Engineer: How does a nanobody grip a surface of strands and loops where acidic and polar side chains are mixed with greasy ones? Burying a polar group costs it its water, so it needs a partner in return. Our target is an (S)-ureidoglycine aminohydrolase cupin domain-containing protein from Actinomycetota.

Target sequence: MSLIQFQDLKDMSAAVDVPIPDSNTHVRMHRLHTWDNGTSVMIVDFPPGWSRPFSGSYVCAEEFLVFEGELHMSGDVIVAGDHTWVPPNSLREGAFTPNGAHALAWFYGAPDWVRSIDEVGKISQIRTHINDVDSGPIRHEGANGIVGKTLKVSPGEYHVEQKCEIINIIERTWSLHSPGEVLNLSGQEIVRFSE

Starting nanobody: EVQLVESGGGVVQPGGSLRLSCVASRIDVSYRYMAWYRQTPGNQRDWLATILDDDSTEYADSVKGRFTVSRDNAKNTVYLQMNSLRPEDTALYYCRDYNKRYWGQGTLVTVSS

Predicted starting complex, target first:
Amino acid sequence: MSLIQFQDLKDMSAAVDVPIPDSNTHVRMHRLHTWDNGTSVMIVDFPPGWSRPFSGSYVCAEEFLVFEGELHMSGDVIVAGDHTWVPPNSLREGAFTPNGAHALAWFYGAPDWVRSIDEVGKISQIRTHINDVDSGPIRHEGANGIVGKTLKVSPGEYHVEQKCEIINIIERTWSLHSPGEVLNLSGQEIVRFSE
Amino acid sequence: EVQLVESGGGVVQPGGSLRLSCVASRIDVSYRYMAWYRQTPGNQRDWLATILDDDSTEYADSVKGRFTVSRDNAKNTVYLQMNSLRPEDTALYYCRDYNKRYWGQGTLVTVSS
Repeated sequence: MSLIQFQDLKDMSAAVDVPIPDSNTHVRMHRLHTWDNGTSVMIVDFPPGWSRPFSGSYVCAEEFLVFEGELHMSGDVIVAGDHTWVPPNSLREGAFTPNGAHALAWFYGAPDWVRSIDEVGKISQIRTHINDVDSGPIRHEGANGIVGKTLKVSPGEYHVEQKCEIINIIERTWSLHSPGEVLNLSGQEIVRFSE
Repeated sequence: EVQLVESGGGVVQPGGSLRLSCVASRIDVSYRYMAWYRQTPGNQRDWLATILDDDSTEYADSVKGRFTVSRDNAKNTVYLQMNSLRPEDTALYYCRDYNKRYWGQGTLVTVSS
């Protein structure tokens, strides 16, 4: 079996309300998959006016791609097409979205929120707009000691050599694929490995 | 405010070598992810090489064994040593800081006989 799972990222029919610690309201969340190593991927819809005005961190790493709207976090504006890598225990300053935001997010473990952070100021979020790069790593293999990688890929044949995700930026789809598949990619895809 | 300035591009024959430099201001290149990309007409930026915060390096398959990324923290500079150059290496070469979206303006490399 080459295709394991498929999701239209605009389809939130399976989403549930989830409280976010220290935020003013719930987000809508649809968990797509969980790997044996504890990594999980989900769609998150932030409603207009959502905010978390407190500084803190997650103990786990997070990776997310905003595909619609915008999210303000740590003094930055994160727009549609922005990919963000947040290493473990990285400081997150106030976050909010006046108009709402829609993202695909990966948590590399339990997203345990803590307000205090012992390692202040050294750990930076890494941000790449997917249209600034036609090929190559967006999140490098093994970054900050966390398994996996995220790649922007060139058009053409792609030979799936290990279990991976394909995100089509234009069609706004997510899919999970087994090794041995040969795909024809348009150049609008991100390929991810969580293990 | 942050600036990355690439230099060292030029015209070279196939099989030749060039060394590109990327001088940073208002950021410290030490302990940062710094990378080289290249772009041909048609707005394609292809990743070539990255030097990570611990000085480990990664390379695209197309340049592995021919290109070497390094840094000199005292000069706040990142280098790309390019050997065994081929006509398909002709491109505008960019340096990048992975903390947020800092890019340089590029330096042109032309490999022609």

Analyst: Every structure and binding outcome here is computed, not measured. Numbering runs sequentially along each chain, without an antibody scheme. Each variant is compared with the template, meaning the best design so far. That is initially the starting nanobody, which has no reliably predicted placement on the target.

Engineer: What is the predicted binding consequence of Y33N/E58H?

Analyst: Decline. The mutations replace an aromatic ring in CDR1 with a small amide, and an acid in CDR2 with an imidazole. Neither design settles into a credible pose, so contacts cannot explain the difference.

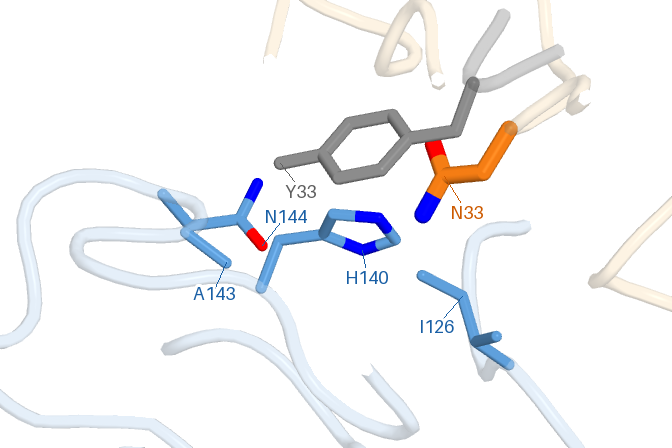
Y33N near target I126, H140, A143 and N144, with the old side chain gray, the new one orange and target residues blue. Throughout, dashed lines are the polar contacts of just the one model drawn; the text counts only contacts that most of the models share.

Engineer: Classify the predicted effect of E58R/K100R on affinity: enhancing, neutral or detrimental?

Analyst: Strongly enhancing, and this becomes the template. A credible pose appears, with binder R58 lying against target H140 and hydrogen bonding to the backbone of E141 and G142. Replacing an acid with a long hydrogen-bond donor plausibly suits that loop. R100, in CDR3, finds no consistent partner here, but the mutations arrive together, so neither earns sole credit.

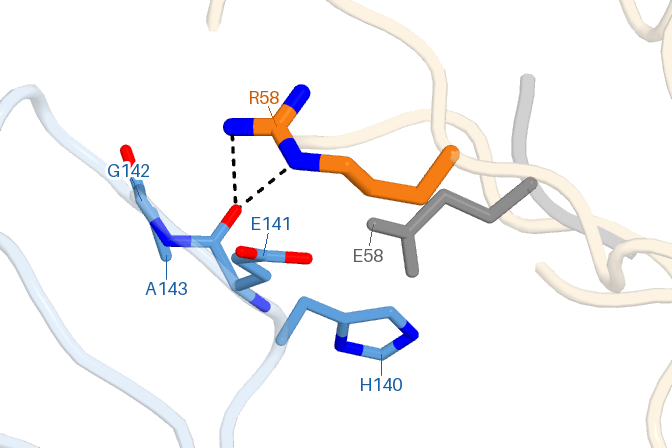
E58R beside target H140, E141, G142 and A143.

Engineer: What's the predicted binding outcome of Y98E?

Analyst: A reduction. In CDR3, Y98 rests against target I126 and H140 and hydrogen bonds to both H140 and the P137 backbone. Glutamate keeps only the bond to H140, and binder R101 also stops packing against target D132. One polar link apparently cannot replace a ring that also covers nonpolar surface.

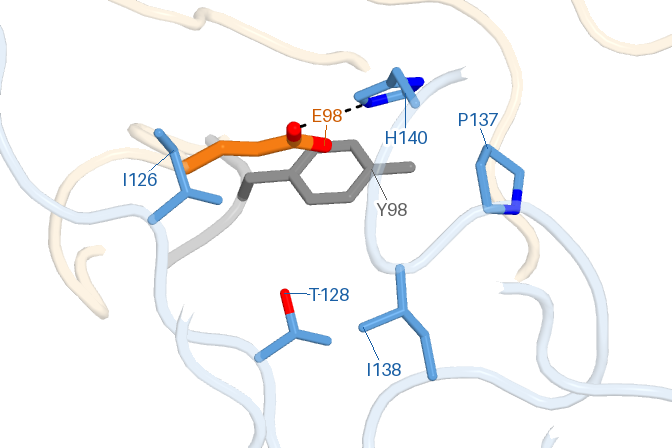
Y98E with target I126, T128, P137, I138 and H140.

Engineer: Give me a verdict on what Y33W does to modelled binding.

Analyst: Improvement. The tyrosine touches target I126 and H140 and hydrogen bonds to N144. Tryptophan gives up that bond but extends the packing to W85, R139 and A143, so the broader ring probably fills this patch better. Nearby, binder Y98 trades packing against H140 for T128, and binder Q44 loses its hydrogen bond to target S135. W33 joins the template.

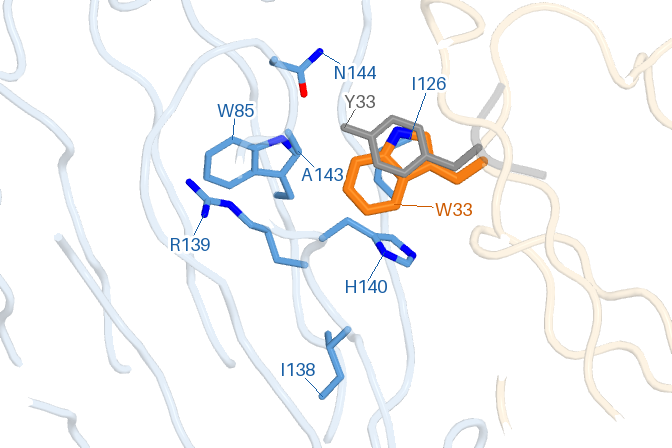
Y33W among target W85, I126, R139, H140, A143 and N144.

Engineer: Is Y98L expected to be enhancing, neutral or detrimental?

Analyst: Strongly detrimental. Leucine loses the tyrosine's packing against target I126 and T128 and its hydrogen bonds to P137 and H140, making just a backbone-to-backbone bond with R127. Binder N99 loses its own bond to R127. New salt bridges, from binder R96 to target D132 and binder R101 to target D82, don't compensate. Hydrophobicity alone seems insufficient at position 98.

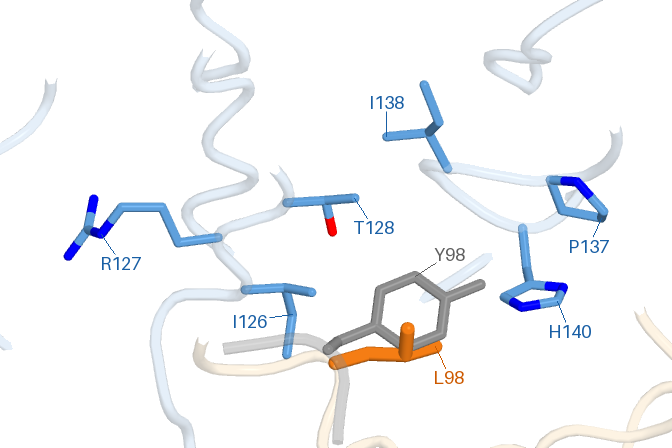
Y98L with target I126, R127, T128, P137 and H140.

Engineer: How does predicted binding respond to R58I?

Analyst: With a large reduction. Isoleucine still touches target H140, but its hydrocarbon side chain cannot reproduce the arginine's hydrogen bond to the E141 backbone. Binder Y98 also slips off target T128. This suggests that arginine's polar tip matters as well as its packing.

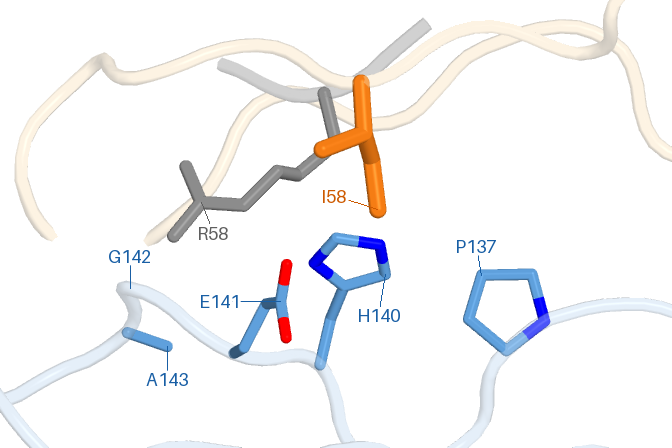
R58I beside target P137, H140, E141 and G142.

Engineer: Sum up the computed binding consequence of Y98G.

Analyst: Decline. Glycine only grazes target I126, R127 and T128. The ring's packing and its hydrogen bonds to P137 and H140 disappear, along with the bond from binder N99 to the R127 backbone. The contacts don't explain why removing the side chain costs less than substituting leucine.

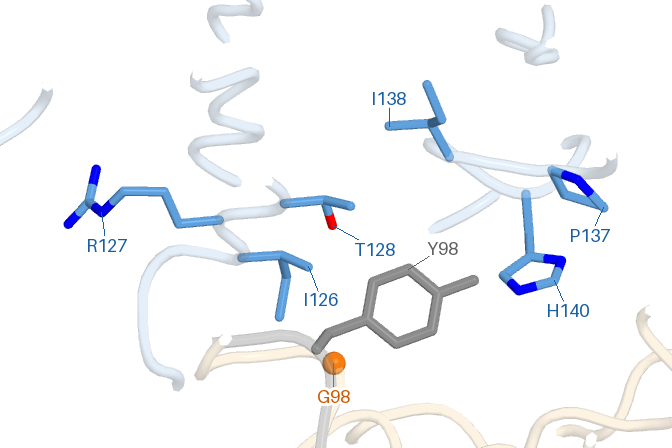
Y98G with target I126, R127, T128, P137 and H140.

Engineer: How would you classify L52R/Y98R for predicted affinity?

Analyst: Strongly detrimental. In the template, CDR2's L52 sits against target H140 and A143, while Y98 spans I126, T128, P137 and H140. With both changed to arginine, no dependable pose remains. Burying charges at these packed positions may be costly, though their separate effects are unknown.

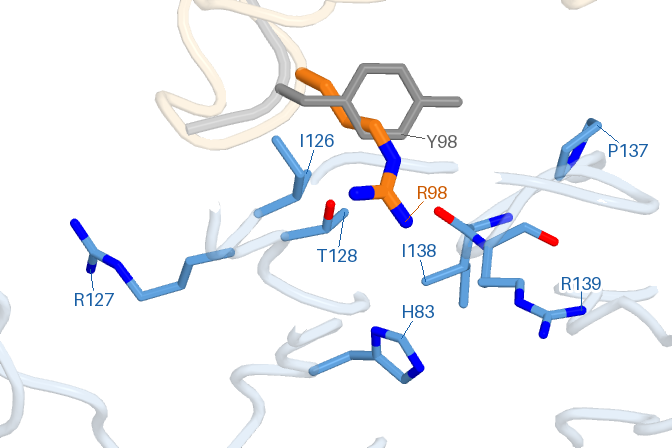
Y98R overlaid on the template's pose, near target I126, R127, T128, P137 and I138.

Engineer: What's the modelled binding outcome of R101N?

Analyst: An improvement, and it is carried forward. The CDR3 arginine touches target H129 and D132 and forms a salt bridge with the latter. Asparagine keeps contact with D132 and hydrogen bonds to it instead. Binder Y98 shifts from T128 back to H140, while binder N99 loses its bond to the R127 backbone. A compact donor may let the loop seat better, so a salt bridge isn't automatically the best way to meet an acid.

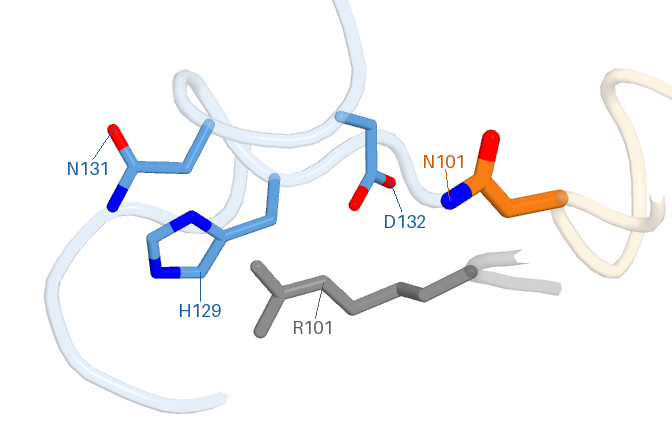
R101N beside target H129, N131 and D132.

Engineer: What does the prediction say about D53Y/R96K?

Analyst: Decline, and a steep one. D53 in CDR2 hydrogen bonds to target N144, while R96 in CDR3 merely brushes T128, D132 and V133. The variant has no trustworthy placement. Replacing a small hydrogen-bonding acid with a bulky ring could be responsible, but so could the change to lysine.

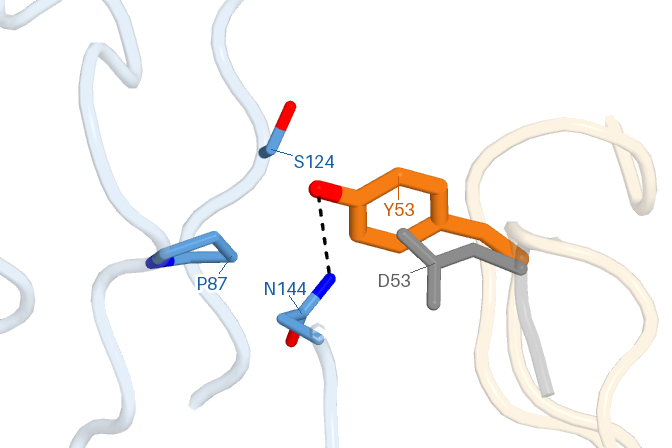
D53Y near target P87, S124 and N144.

Engineer: Is R58H enhancing, neutral or detrimental to computed affinity?

Analyst: Strongly detrimental. Histidine keeps the contact with target H140 but loses the hydrogen bond to the E141 backbone. It can donate hydrogen bonds, so the likely problem is reach or geometry.

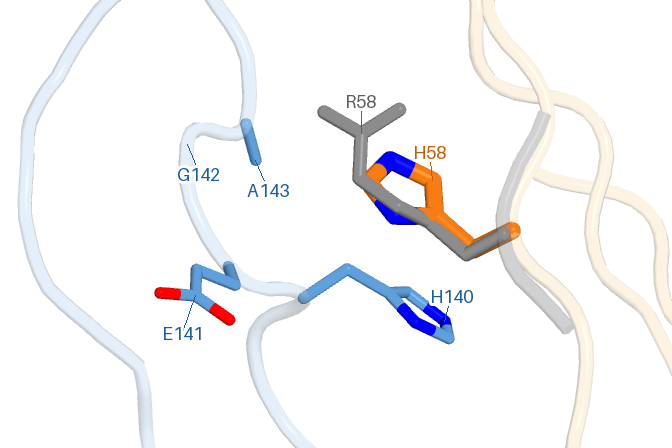
R58H beside target H140, E141, G142 and A143.

Engineer: What binding outcome is expected for R58K?

Analyst: A reduction, though milder than with isoleucine or histidine. Lysine preserves both the H140 packing and the bond to the E141 backbone, and binder R96 gains a hydrogen bond to target T128. The contacts therefore don't account for the drop. Arginine's flat guanidinium group may simply lie against the histidine ring better than lysine's amine does.

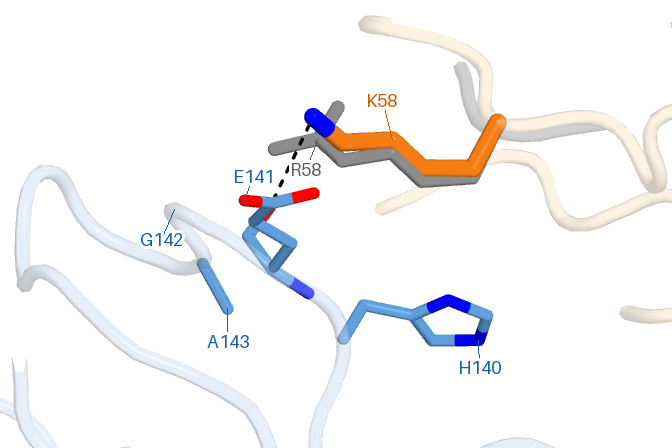
R58K beside target H140, E141, G142 and A143.

Engineer: Describe the predicted binding consequence of N101I.

Analyst: Decline. Isoleucine still touches target D132 but cannot make the asparagine's hydrogen bond. That probably leaves the carboxylate partly shielded from water with nothing in exchange.

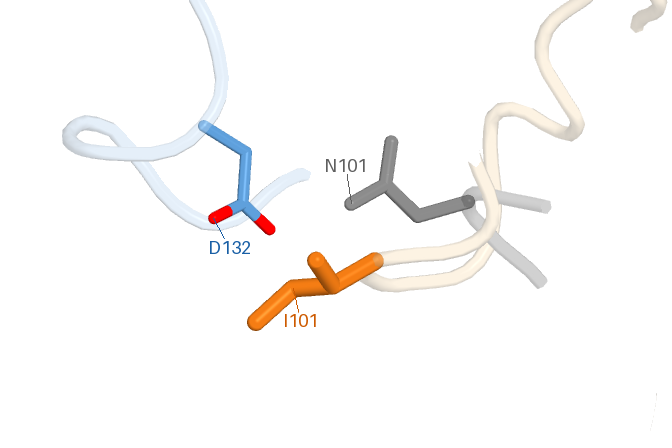
N101I beside target D132.

Engineer: Classify the modelled effect of Y98W/N101F on affinity.

Analyst: Detrimental. W98 lies against target I126, P137, I138 and H140, with hydrogen bonds involving T128 and I138 in place of the tyrosine's bonds to P137 and H140. F101 touches D132 without hydrogen bonding to it. Binder N99 regains its bond to the R127 backbone, and binder Q44 loses one to target S154. Broader contact brings no net gain, but tryptophan can't be judged separately from phenylalanine.

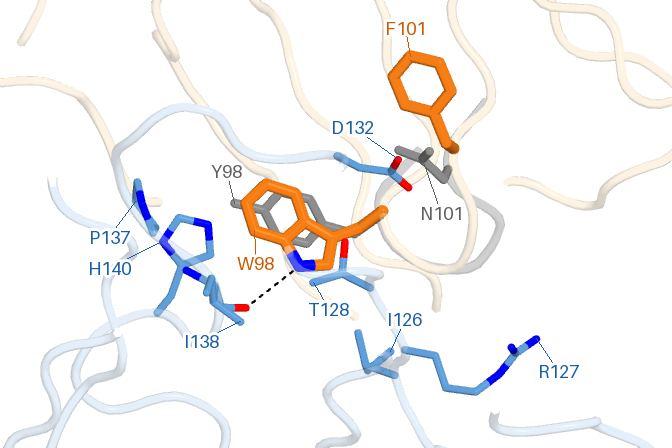
Y98W/N101F with target I126, T128, D132, P137, I138 and H140.

Engineer: What's the computed binding outcome of T50Q?

Analyst: A large reduction. T50 in CDR2 both nestles against target H140 and hydrogen bonds to it. With glutamine, the pose becomes uncertain. Binder W33, W47, L52, R58 and Y98 also surround that histidine, so there may be no room for a longer side chain.

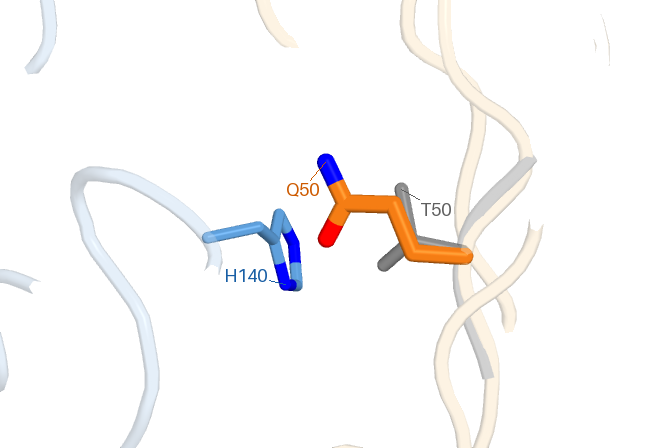
T50Q overlaid on the template's pose, beside target H140.

Engineer: A verdict on the expected binding consequence of N101Y?

Analyst: Decline. Tyrosine touches target D132, but despite its hydroxyl it doesn't keep the hydrogen bond. Binder Y98 gains contact with target I138 and binder N99 bonds to the R127 backbone, without making up the loss. The donor apparently needs to sit at the right distance, as asparagine's does.

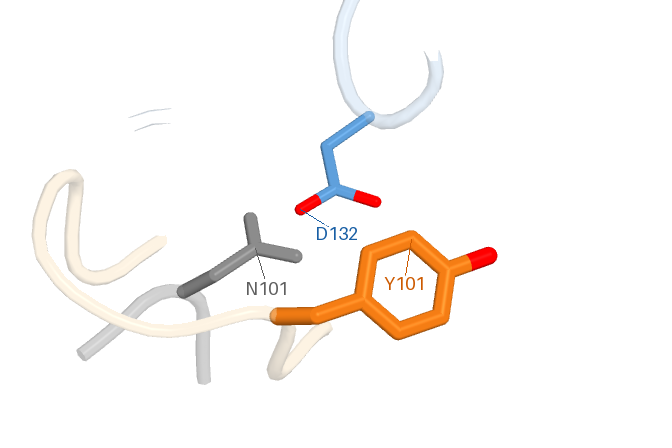
N101Y beside target D132.

Engineer: Is N99F predicted to be enhancing, neutral or detrimental?

Analyst: Strongly detrimental. N99 in CDR3 makes only glancing contact with target Q125, I126 and R127, yet with phenylalanine no convincing pose is found. The ring might crowd that stretch or reshape the loop carrying Y98. Light contact doesn't mean a position is free to change.

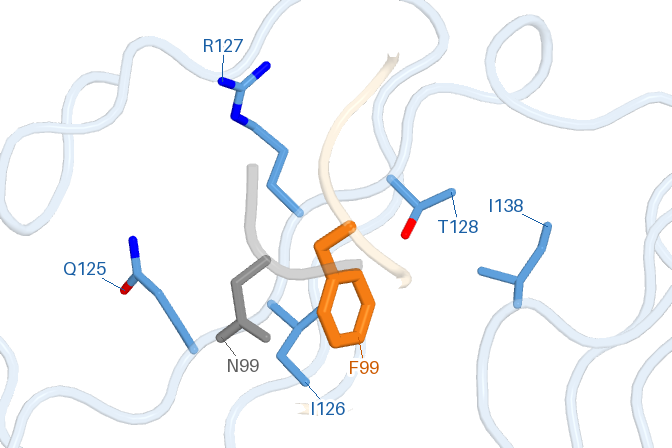
N99F overlaid on the template's pose, near target Q125, I126, R127, T128 and I138.

Engineer: What does R58S do to predicted binding?

Analyst: It causes a large reduction. Serine still touches target H140 but seems too short to reach the E141 backbone. As with isoleucine and histidine, losing that hydrogen bond accompanies a steep fall.

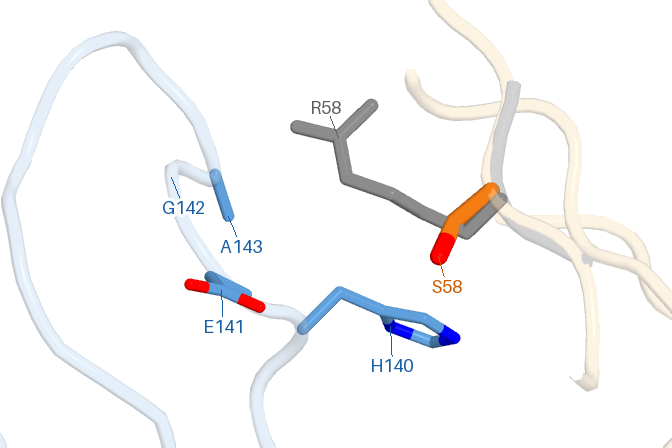
R58S beside target H140, E141, G142 and A143.

Engineer: Which design comes out best overall?

Analyst: The one carrying Y33W/E58R/K100R/R101N. It has a confidently modelled interface and is predicted to bind far better than the start.

Final nanobody: EVQLVESGGGVVQPGGSLRLSCVASRIDVSYRWMAWYRQTPGNQRDWLATILDDDSTRYADSVKGRFTVSRDNAKNTVYLQMNSLRPEDTALYYCRDYNRNYWGQGTLVTVSS

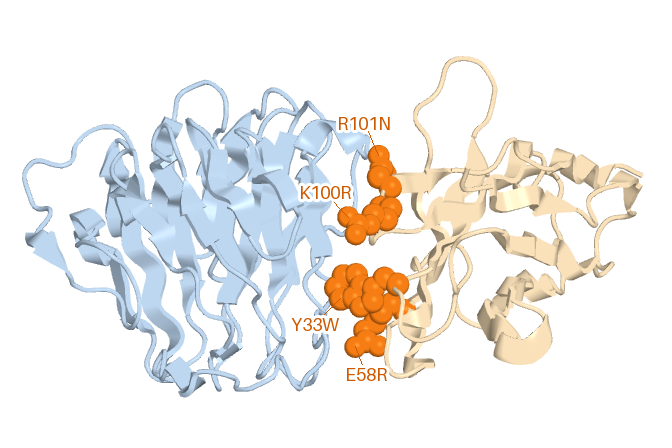
The whole final complex, with the target pale blue, the binder pale orange and side chains that differ from the start as orange spheres.

Engineer: So what does this target want from a binder?

Analyst: The predictions favor enclosing target H140 with a mix of packing and well-placed hydrogen bonds. On the binder, that means a broad tryptophan at 33, reaching W85 and I126 as well, and a long arginine at 58, bonding to the E141 backbone. Tyrosine at 98 supplies both a ring and hydrogen bonds, and a compact threonine at 50 bonds to the histidine directly. Further along, target D132 is best matched by a short neutral donor, asparagine at 101.

Other modelled contacts support these, though their individual value is untested. Binder L52 covers target H140 and A143, D53 bonds to N144, R100 forms a salt bridge with D76, and Y31 touches K122. From the framework, Y37, Q44, R45 and W47 meet the target around V133, D134 and P137.

The predictions argue against shortening position 58 or removing its donor, stripping the ring from 98, lengthening 50 to glutamine, and putting phenylalanine at 99 or a bulky hydrophobic side chain at 101. They favor side chains whose size and polar groups fit their partners over extra contact or charge alone.